The target is a glyoxalase/bleomycin resistance/dioxygenase family protein from a Gammaproteobacteria bacterium. Its site centred on an exposed strand, F84 to L90, flanked by a helix carrying R78, a neighbouring strand with W101 and K103, and the C-terminal stretch around L131.

Target sequence: MKLHLSLSVNDFDASVAFYSRLFRLEPKVLKDGYAKWDVEEPPVNFAIEQGAGTQGVDHLGIQADSDEELDELASRVRESGQPFLDVERLDCCHARMDKAWVKGMADEKWEVFLTHRHDLEEYGETQGEALSAL

Starting binder, an 89-residue minibinder: GKKYKSLKIRFDKKEKPSEKAKKEVKESYVKFVKNLKNLDELAELIEKDFEKVVEEYEDKNGYTVYEIDAKNLPEKIKEKLVEEVEKLQ

Modelled complex:
Amino acid sequence: MKLHLSLSVNDFDASVAFYSRLFRLEPKVLKDGYAKWDVEEPPVNFAIEQGAGTQGVDHLGIQADSDEELDELASRVRESGQPFLDVERLDCCHARMDKAWVKGMADEKWEVFLTHRHDLEEYGETQGEALSAL
Amino acid sequence: GKKYKSLKIRFDKKEKPSEKAKKEVKESYVKFVKNLKNLDELAELIEKDFEKVVEEYEDKNGYTVYEIDAKNLPEKIKEKLVEEVEKLQ
């Protein structure tokens, strides 16, 4: 498992430069208005997105690295006693949750997920059309 | 292309149903939906028609599940929920 952080930033290019220096890493993913670092120590999936409003933490998360880890996280979400948004995709490699959104006690958003390389790229492009087909 | 199998908002409680439990679930649901933003119509529907919108059942693990399935929402509200979920990425 690794921690996930996603920030909304208004100066995207300056932010990429700052976090690349802070982590001593180049982004693993760099797209227009989106960047992600895979920090190894501590294990962190750190992302920034170009925004136009209030800057800050958009959401937090826990990334599962296996189906067993995702099943454990699903159990934790259910036991939290908080409402959650359950998103299930047809191409998922497991039979239950592939992503959940749960609210924390300070009204922050938590994402629990298993991200595959193909899912990240395809999700950005096809997510809207697939959801509307419901 | 990619398809979603389901889109649900869930609230899993280990406690048995009661009037107090339902009131707490309703209040938490409204807060959660409002935090997703732009879902005021869904929040109103939950407040006014909770038992029509929210399905209550017990699963095999002894949880009382309170579930909104997007497929069962009025089309305008369903479309709005789908739109806001896409923004969460």

The binder's first strand paired with that target strand, with helices 1 and 3 packed alongside. All structures and binding effects here were computed, not measured. Each mutant was compared with the parent, meaning the best design so far, and every edit names a binder residue.

## Mutant 1

N35→S gave a predicted gain in affinity. In helix 1, asparagine had only grazed target K103 and D107, whereas the serine's backbone hydrogen-bonded to K103. The smaller side chain may have let the lysine approach. This became the parent.

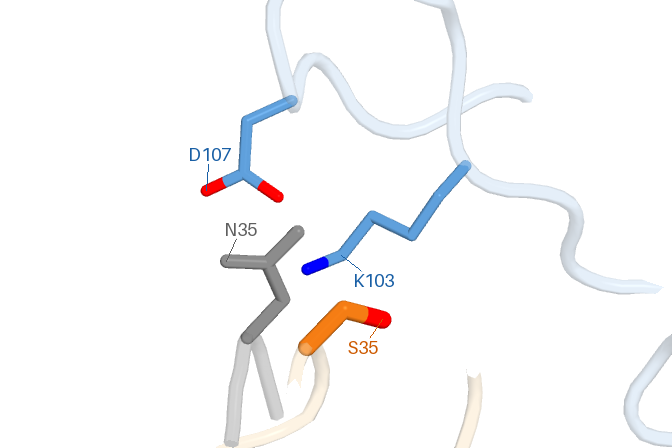
N35→S beside target K103 and D107, with the old side chain gray, the new one orange and target residues blue. Throughout, dashed lines are the polar contacts of just the one model drawn; the text goes by what most predictions agree on, which may be fewer bonds.

## Mutant 2

With L7→E, affinity was predicted to fall. This strand 1 leucine had lightly touched target L85, D86, V87 and L134; glutamate brushed only D86, and binder K3 lost its backbone bond to target L90. A carboxylate probably suited this greasy patch, with an acid nearby, poorly.

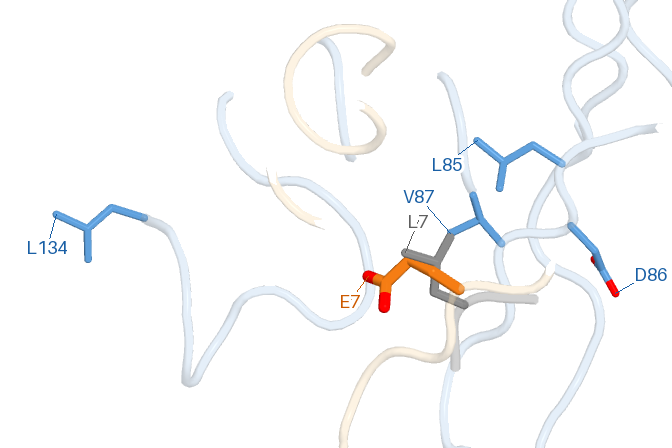
L7→E with target L85, D86, V87 and L134.

## Mutant 3

When E75→Y went in, modelled binding held about steady. Neither residue at this helix 3 position made a lasting target contact, which likely explains the indifference. The parent stayed.

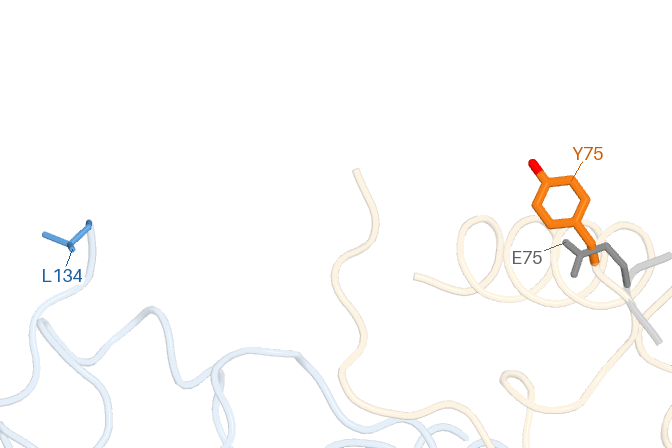
E75→Y with target L134.

## Mutant 4

K8→N + Y63→M came out as a weaker predicted binder. Position 8 kept its backbone bond to target D86, but methionine could not replace the tyrosine's hydrogen bond from strand 3 to target E79. The pose shifted, breaking the salt bridges from binder R10 to target D86 and binder D12 to target R78. Either edit could have contributed.

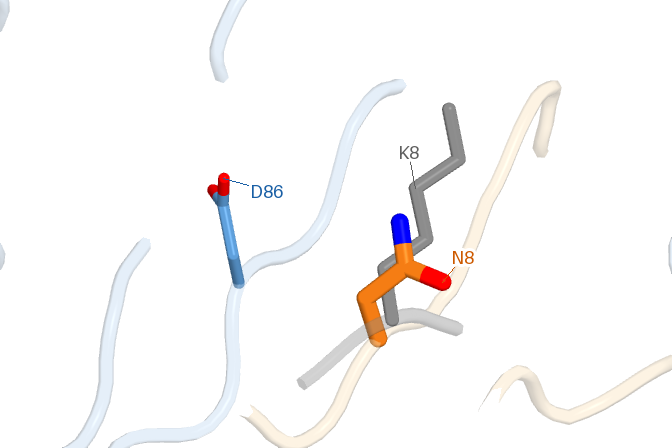
K8→N with target D86.

## Mutant 5

Relative to the parent, K5→E was predicted to bind worse. The strand 1 lysine had made a backbone bond and a salt bridge to target E88 while packing on it and L90. Glutamate kept only the L90 packing in a shifted pose, plausibly because E88 repelled it.

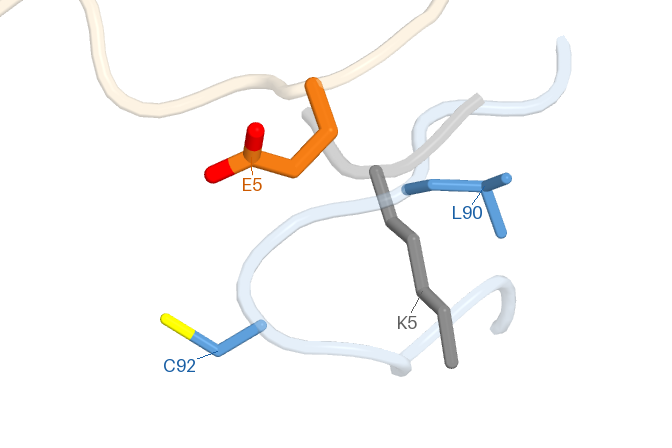
K5→E with target L90 and C92, the old binder laid onto the new pose.

## Mutant 6

F32→I + K37→E brought a large predicted loss of affinity. The helix 1 phenylalanine had covered target P83, F84 and L85, while loop residue K37 had no steady contact. The mutant could not be placed reliably. Losing the broad aromatic ring is the likelier cause, though the edits were not separated.

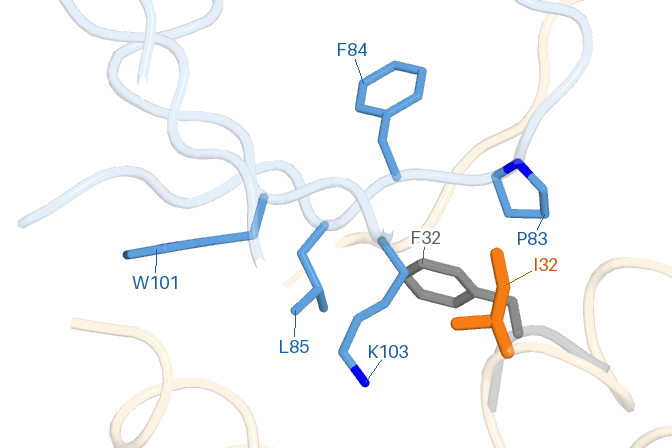
F32→I laid onto the earlier pose, with target P83, F84, L85, W101 and K103.

## Mutant 7

Carrying I9→V + Y63→I, the binder was expected to lose affinity. Valine still packed on target L85 from strand 1, but isoleucine 63 gave up the hydrogen bond to target E79. The pose moved and binder D12 again left target R78. The resemblance to mutant 4 suggests that Y63 helped anchor this end, without isolating its role.

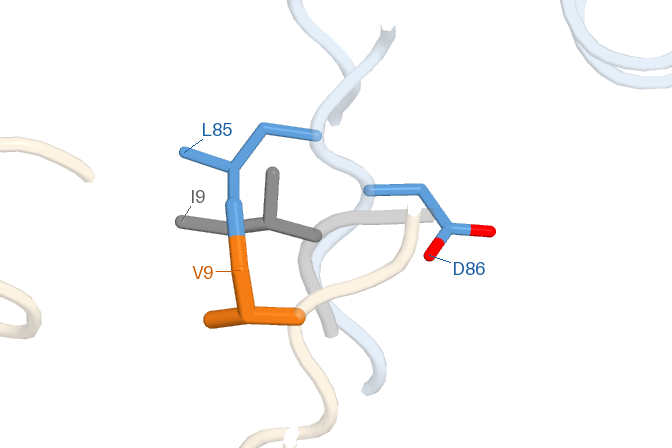
I9→V with target L85 and D86, the old binder laid onto the new pose.

## Mutant 8

Introducing S35→E loosened modelled binding. Glutamate traded the backbone bond to target K103 for a salt bridge with it, but also sat close to target D107. That repulsion, or the added bulk, may have outweighed the new ion pair.

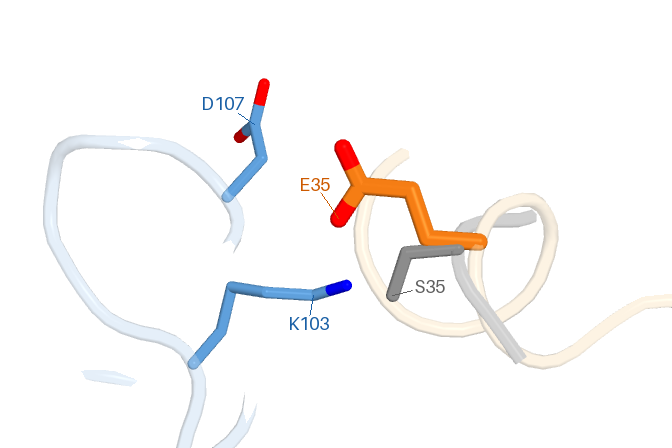
S35→E with target K103 and D107, the old binder laid onto the new pose.

## Mutant 9

K3→V + K5→G registered as a far worse predicted binder. The lysines had made backbone bonds to target L90 and E88 respectively, and no dependable pose remained. Glycine removed the salt bridge to E88 and is a poor strand former, so the pairing may have frayed, although valine's share is unknown.

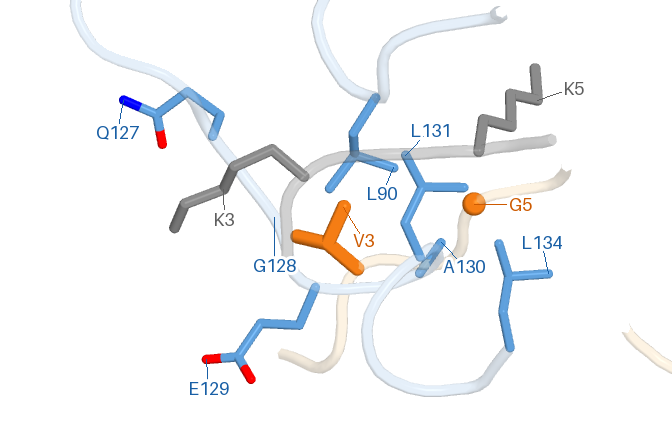
K3→V + K5→G laid onto the earlier pose, with target L90, Q127 to L131 and L134.

## Mutant 10

Against the parent, L88→Y was predicted to bind less well. The helix 3 leucine had packed on target W101 and K109. Tyrosine kept that packing, reached target H59 and hydrogen-bonded to K109, yet the pose shifted and binder Y4 left target V87 and R89. The larger ring perhaps fitted only by displacing the binder.

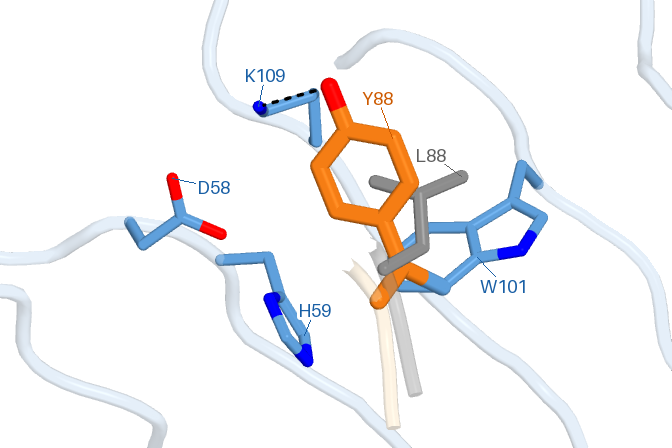
L88→Y with target D58, H59, W101 and K109, the old binder laid onto the new pose.

## Mutant 11

S35→P + K78→N caused a steep drop in predicted affinity. The serine's backbone had bonded to target K103, and the helix 3 lysine had just brushed target L134. No convincing complex emerged. Proline may have distorted helix 1, but it was never tested alone.

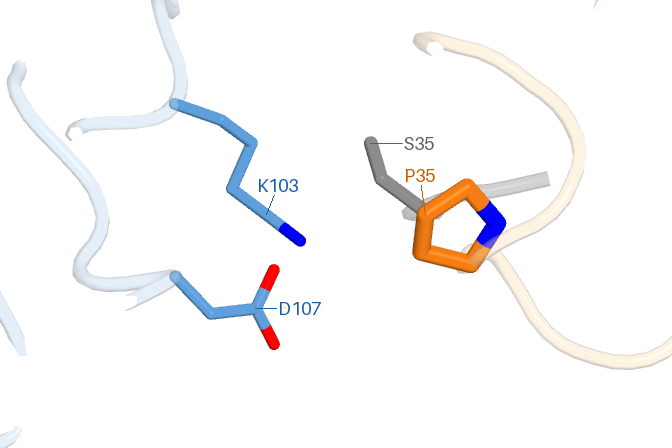
S35→P laid onto the earlier pose, with target K103 and D107.

## Mutant 12

With K8→N alone, predicted affinity probably fell. The backbone bond to target D86 survived, so the contacts offer little explanation. Removing a positive charge near target D86 and E88 might have mattered, here and in mutant 4.

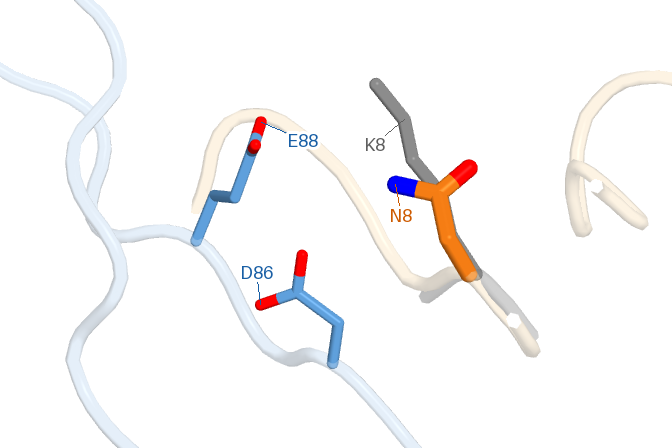
K8→N with target D86 and E88.

## Mutant 13

Putting in Y4→I + R10→W + L88→K made modelled binding far weaker. Binder Y4, in the N-terminal loop, had packed on target V87, R89 and L131. Binder R10 had paired with target F84 and salt-bridged D86, while binder L88 had rested on target W101 and K109. With all these changed and no trustworthy pose, blame could not be assigned.

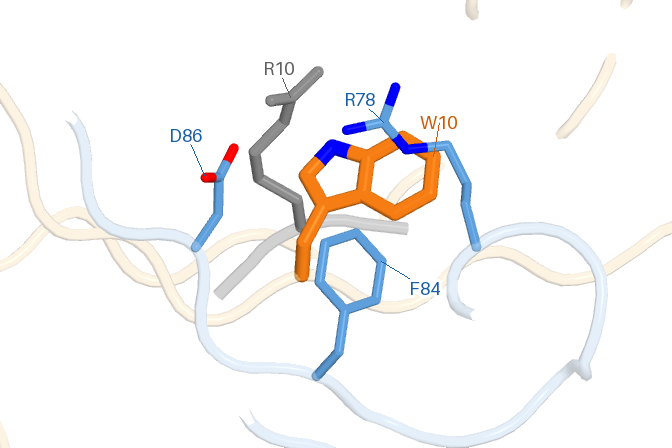
R10→W with target R78, F84 and D86.

## Mutant 14

D12→Y + S28→R came out as a stronger predicted binder. At the end of strand 1, tyrosine gave up the salt bridge to target R78 but packed on both R78 and F84. In helix 1, arginine kept serine's packing on target P83 and added a hydrogen bond to the G81 backbone. Binder R10 also no longer sat close to the like-charged target R78. Longer reach and broader packing plausibly helped, and both edits were carried forward.

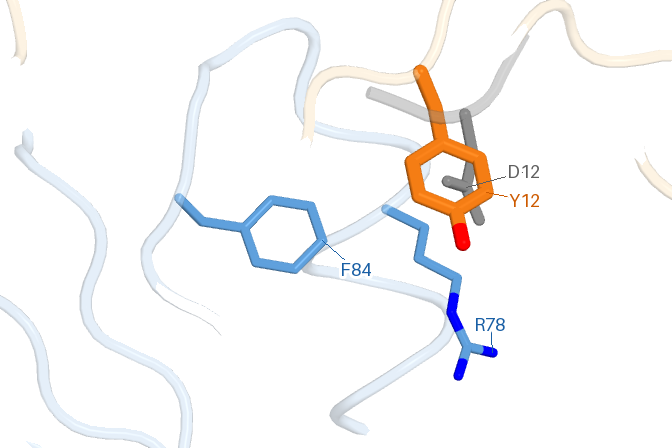
D12→Y with target R78 and F84.

## Mutant 15

Compared with the new parent, K2→H + Y4→F + Q89→I was predicted to bind worse. Histidine lost the lysine's packing on target E129, while phenylalanine left target A130 but gained a backbone bond to L131. At the C-terminus, isoleucine packed on target R89 and W101, where glutamine had only skimmed K99 and Q127. Meanwhile binder L88 lost target W101 and binder S35 lost a hydrogen bond to target K103. These mixed changes pointed to no single cause.

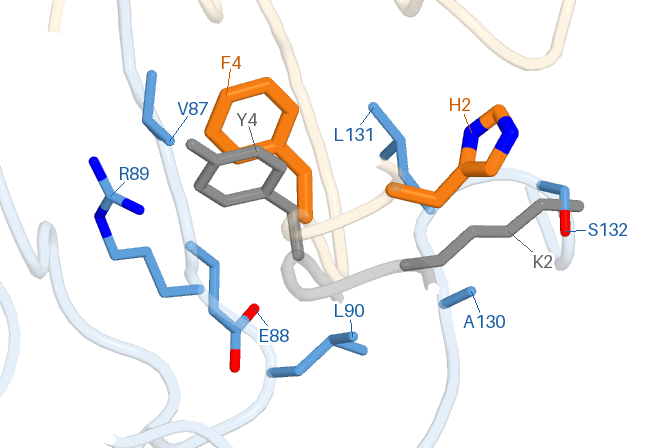
Y4→F + K2→H with target V87 to L90 and A130 to S132.

## Mutant 16

A21→V + L81→F + V82→I yielded a predicted affinity gain. Position 21 in helix 1 stayed clear of the target. In helix 3, phenylalanine reached target L85 where leucine had made no steady contact, and isoleucine added target L134 to valine's packing on L131. Binder K8 and R10 gained salt bridges to target E88, although binder Y4 and K5 lost contacts. Fuller hydrophobic packing is a reasonable explanation, and all three edits were kept.

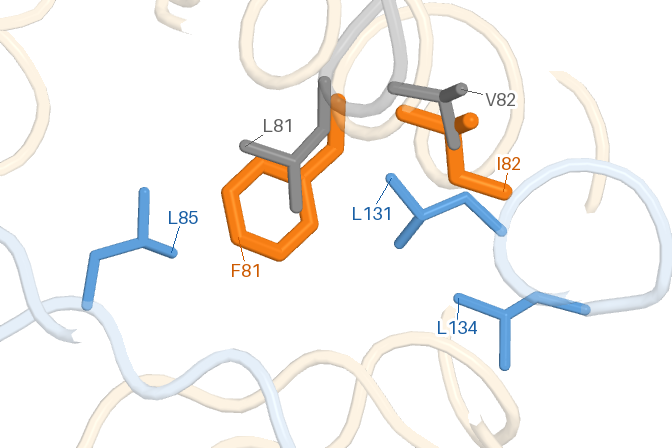
V82→I + L81→F with target L85, L131 and L134.

## Mutant 17

With R10→Y + E79→K, affinity was expected to fall. Tyrosine kept the backbone bond and packing with target F84 but lost the salt bridges to D86 and E88, and binder K8 also let go of target E88. Position 79 in helix 3 had no steady contact either way, so the missing arginine charge is the likelier cause.

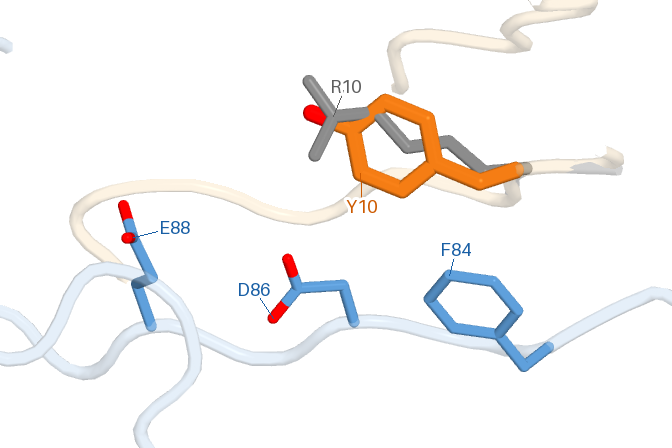
R10→Y with target F84, D86 and E88.

## What the target wants

Mutant 16 was the best overall, predicted to bind far better than the start and with a confidently modelled interface. It carried A21→V + S28→R + D12→Y + N35→S + L81→F + V82→I.

Final sequence: GKKYKSLKIRFYKKEKPSEKVKKEVKERYVKFVKSLKNLDELAELIEKDFEKVVEEYEDKNGYTVYEIDAKNLPEKIKEKFIEEVEKLQ

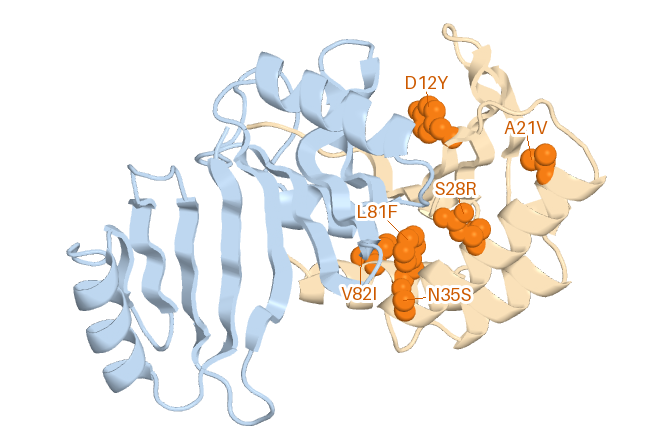
The final complex, with the target pale blue, the binder pale orange and side chains changed from the start as orange spheres.

The predictions favored backbone pairing from binder positions 6, 8 and 10 to target E88, D86 and F84, with positive side chains at 5, 8 and 10 along this acidic strand. They also favored hydrophobic cover for target P83, L85, L131 and L134, supplied by binder L7, F11, F32, F81, I82 and V85. Around the edges, the preferred design placed binder Y12 on target R78 and F84, a long hydrogen-bond donor at 28 near target G81, a small serine at 35 by target K103, tyrosine at 63 by target E79, and leucine at 88 against target W101.

The clearest things to avoid, judging by single-edit predictions, were glutamate at binder positions 5, 7 or 35 and tyrosine's bulk at 88. Glycine in the pairing strand, proline in helix 1 and replacing binder F32 or Y63 also looked unfavorable, though only in combination with other edits.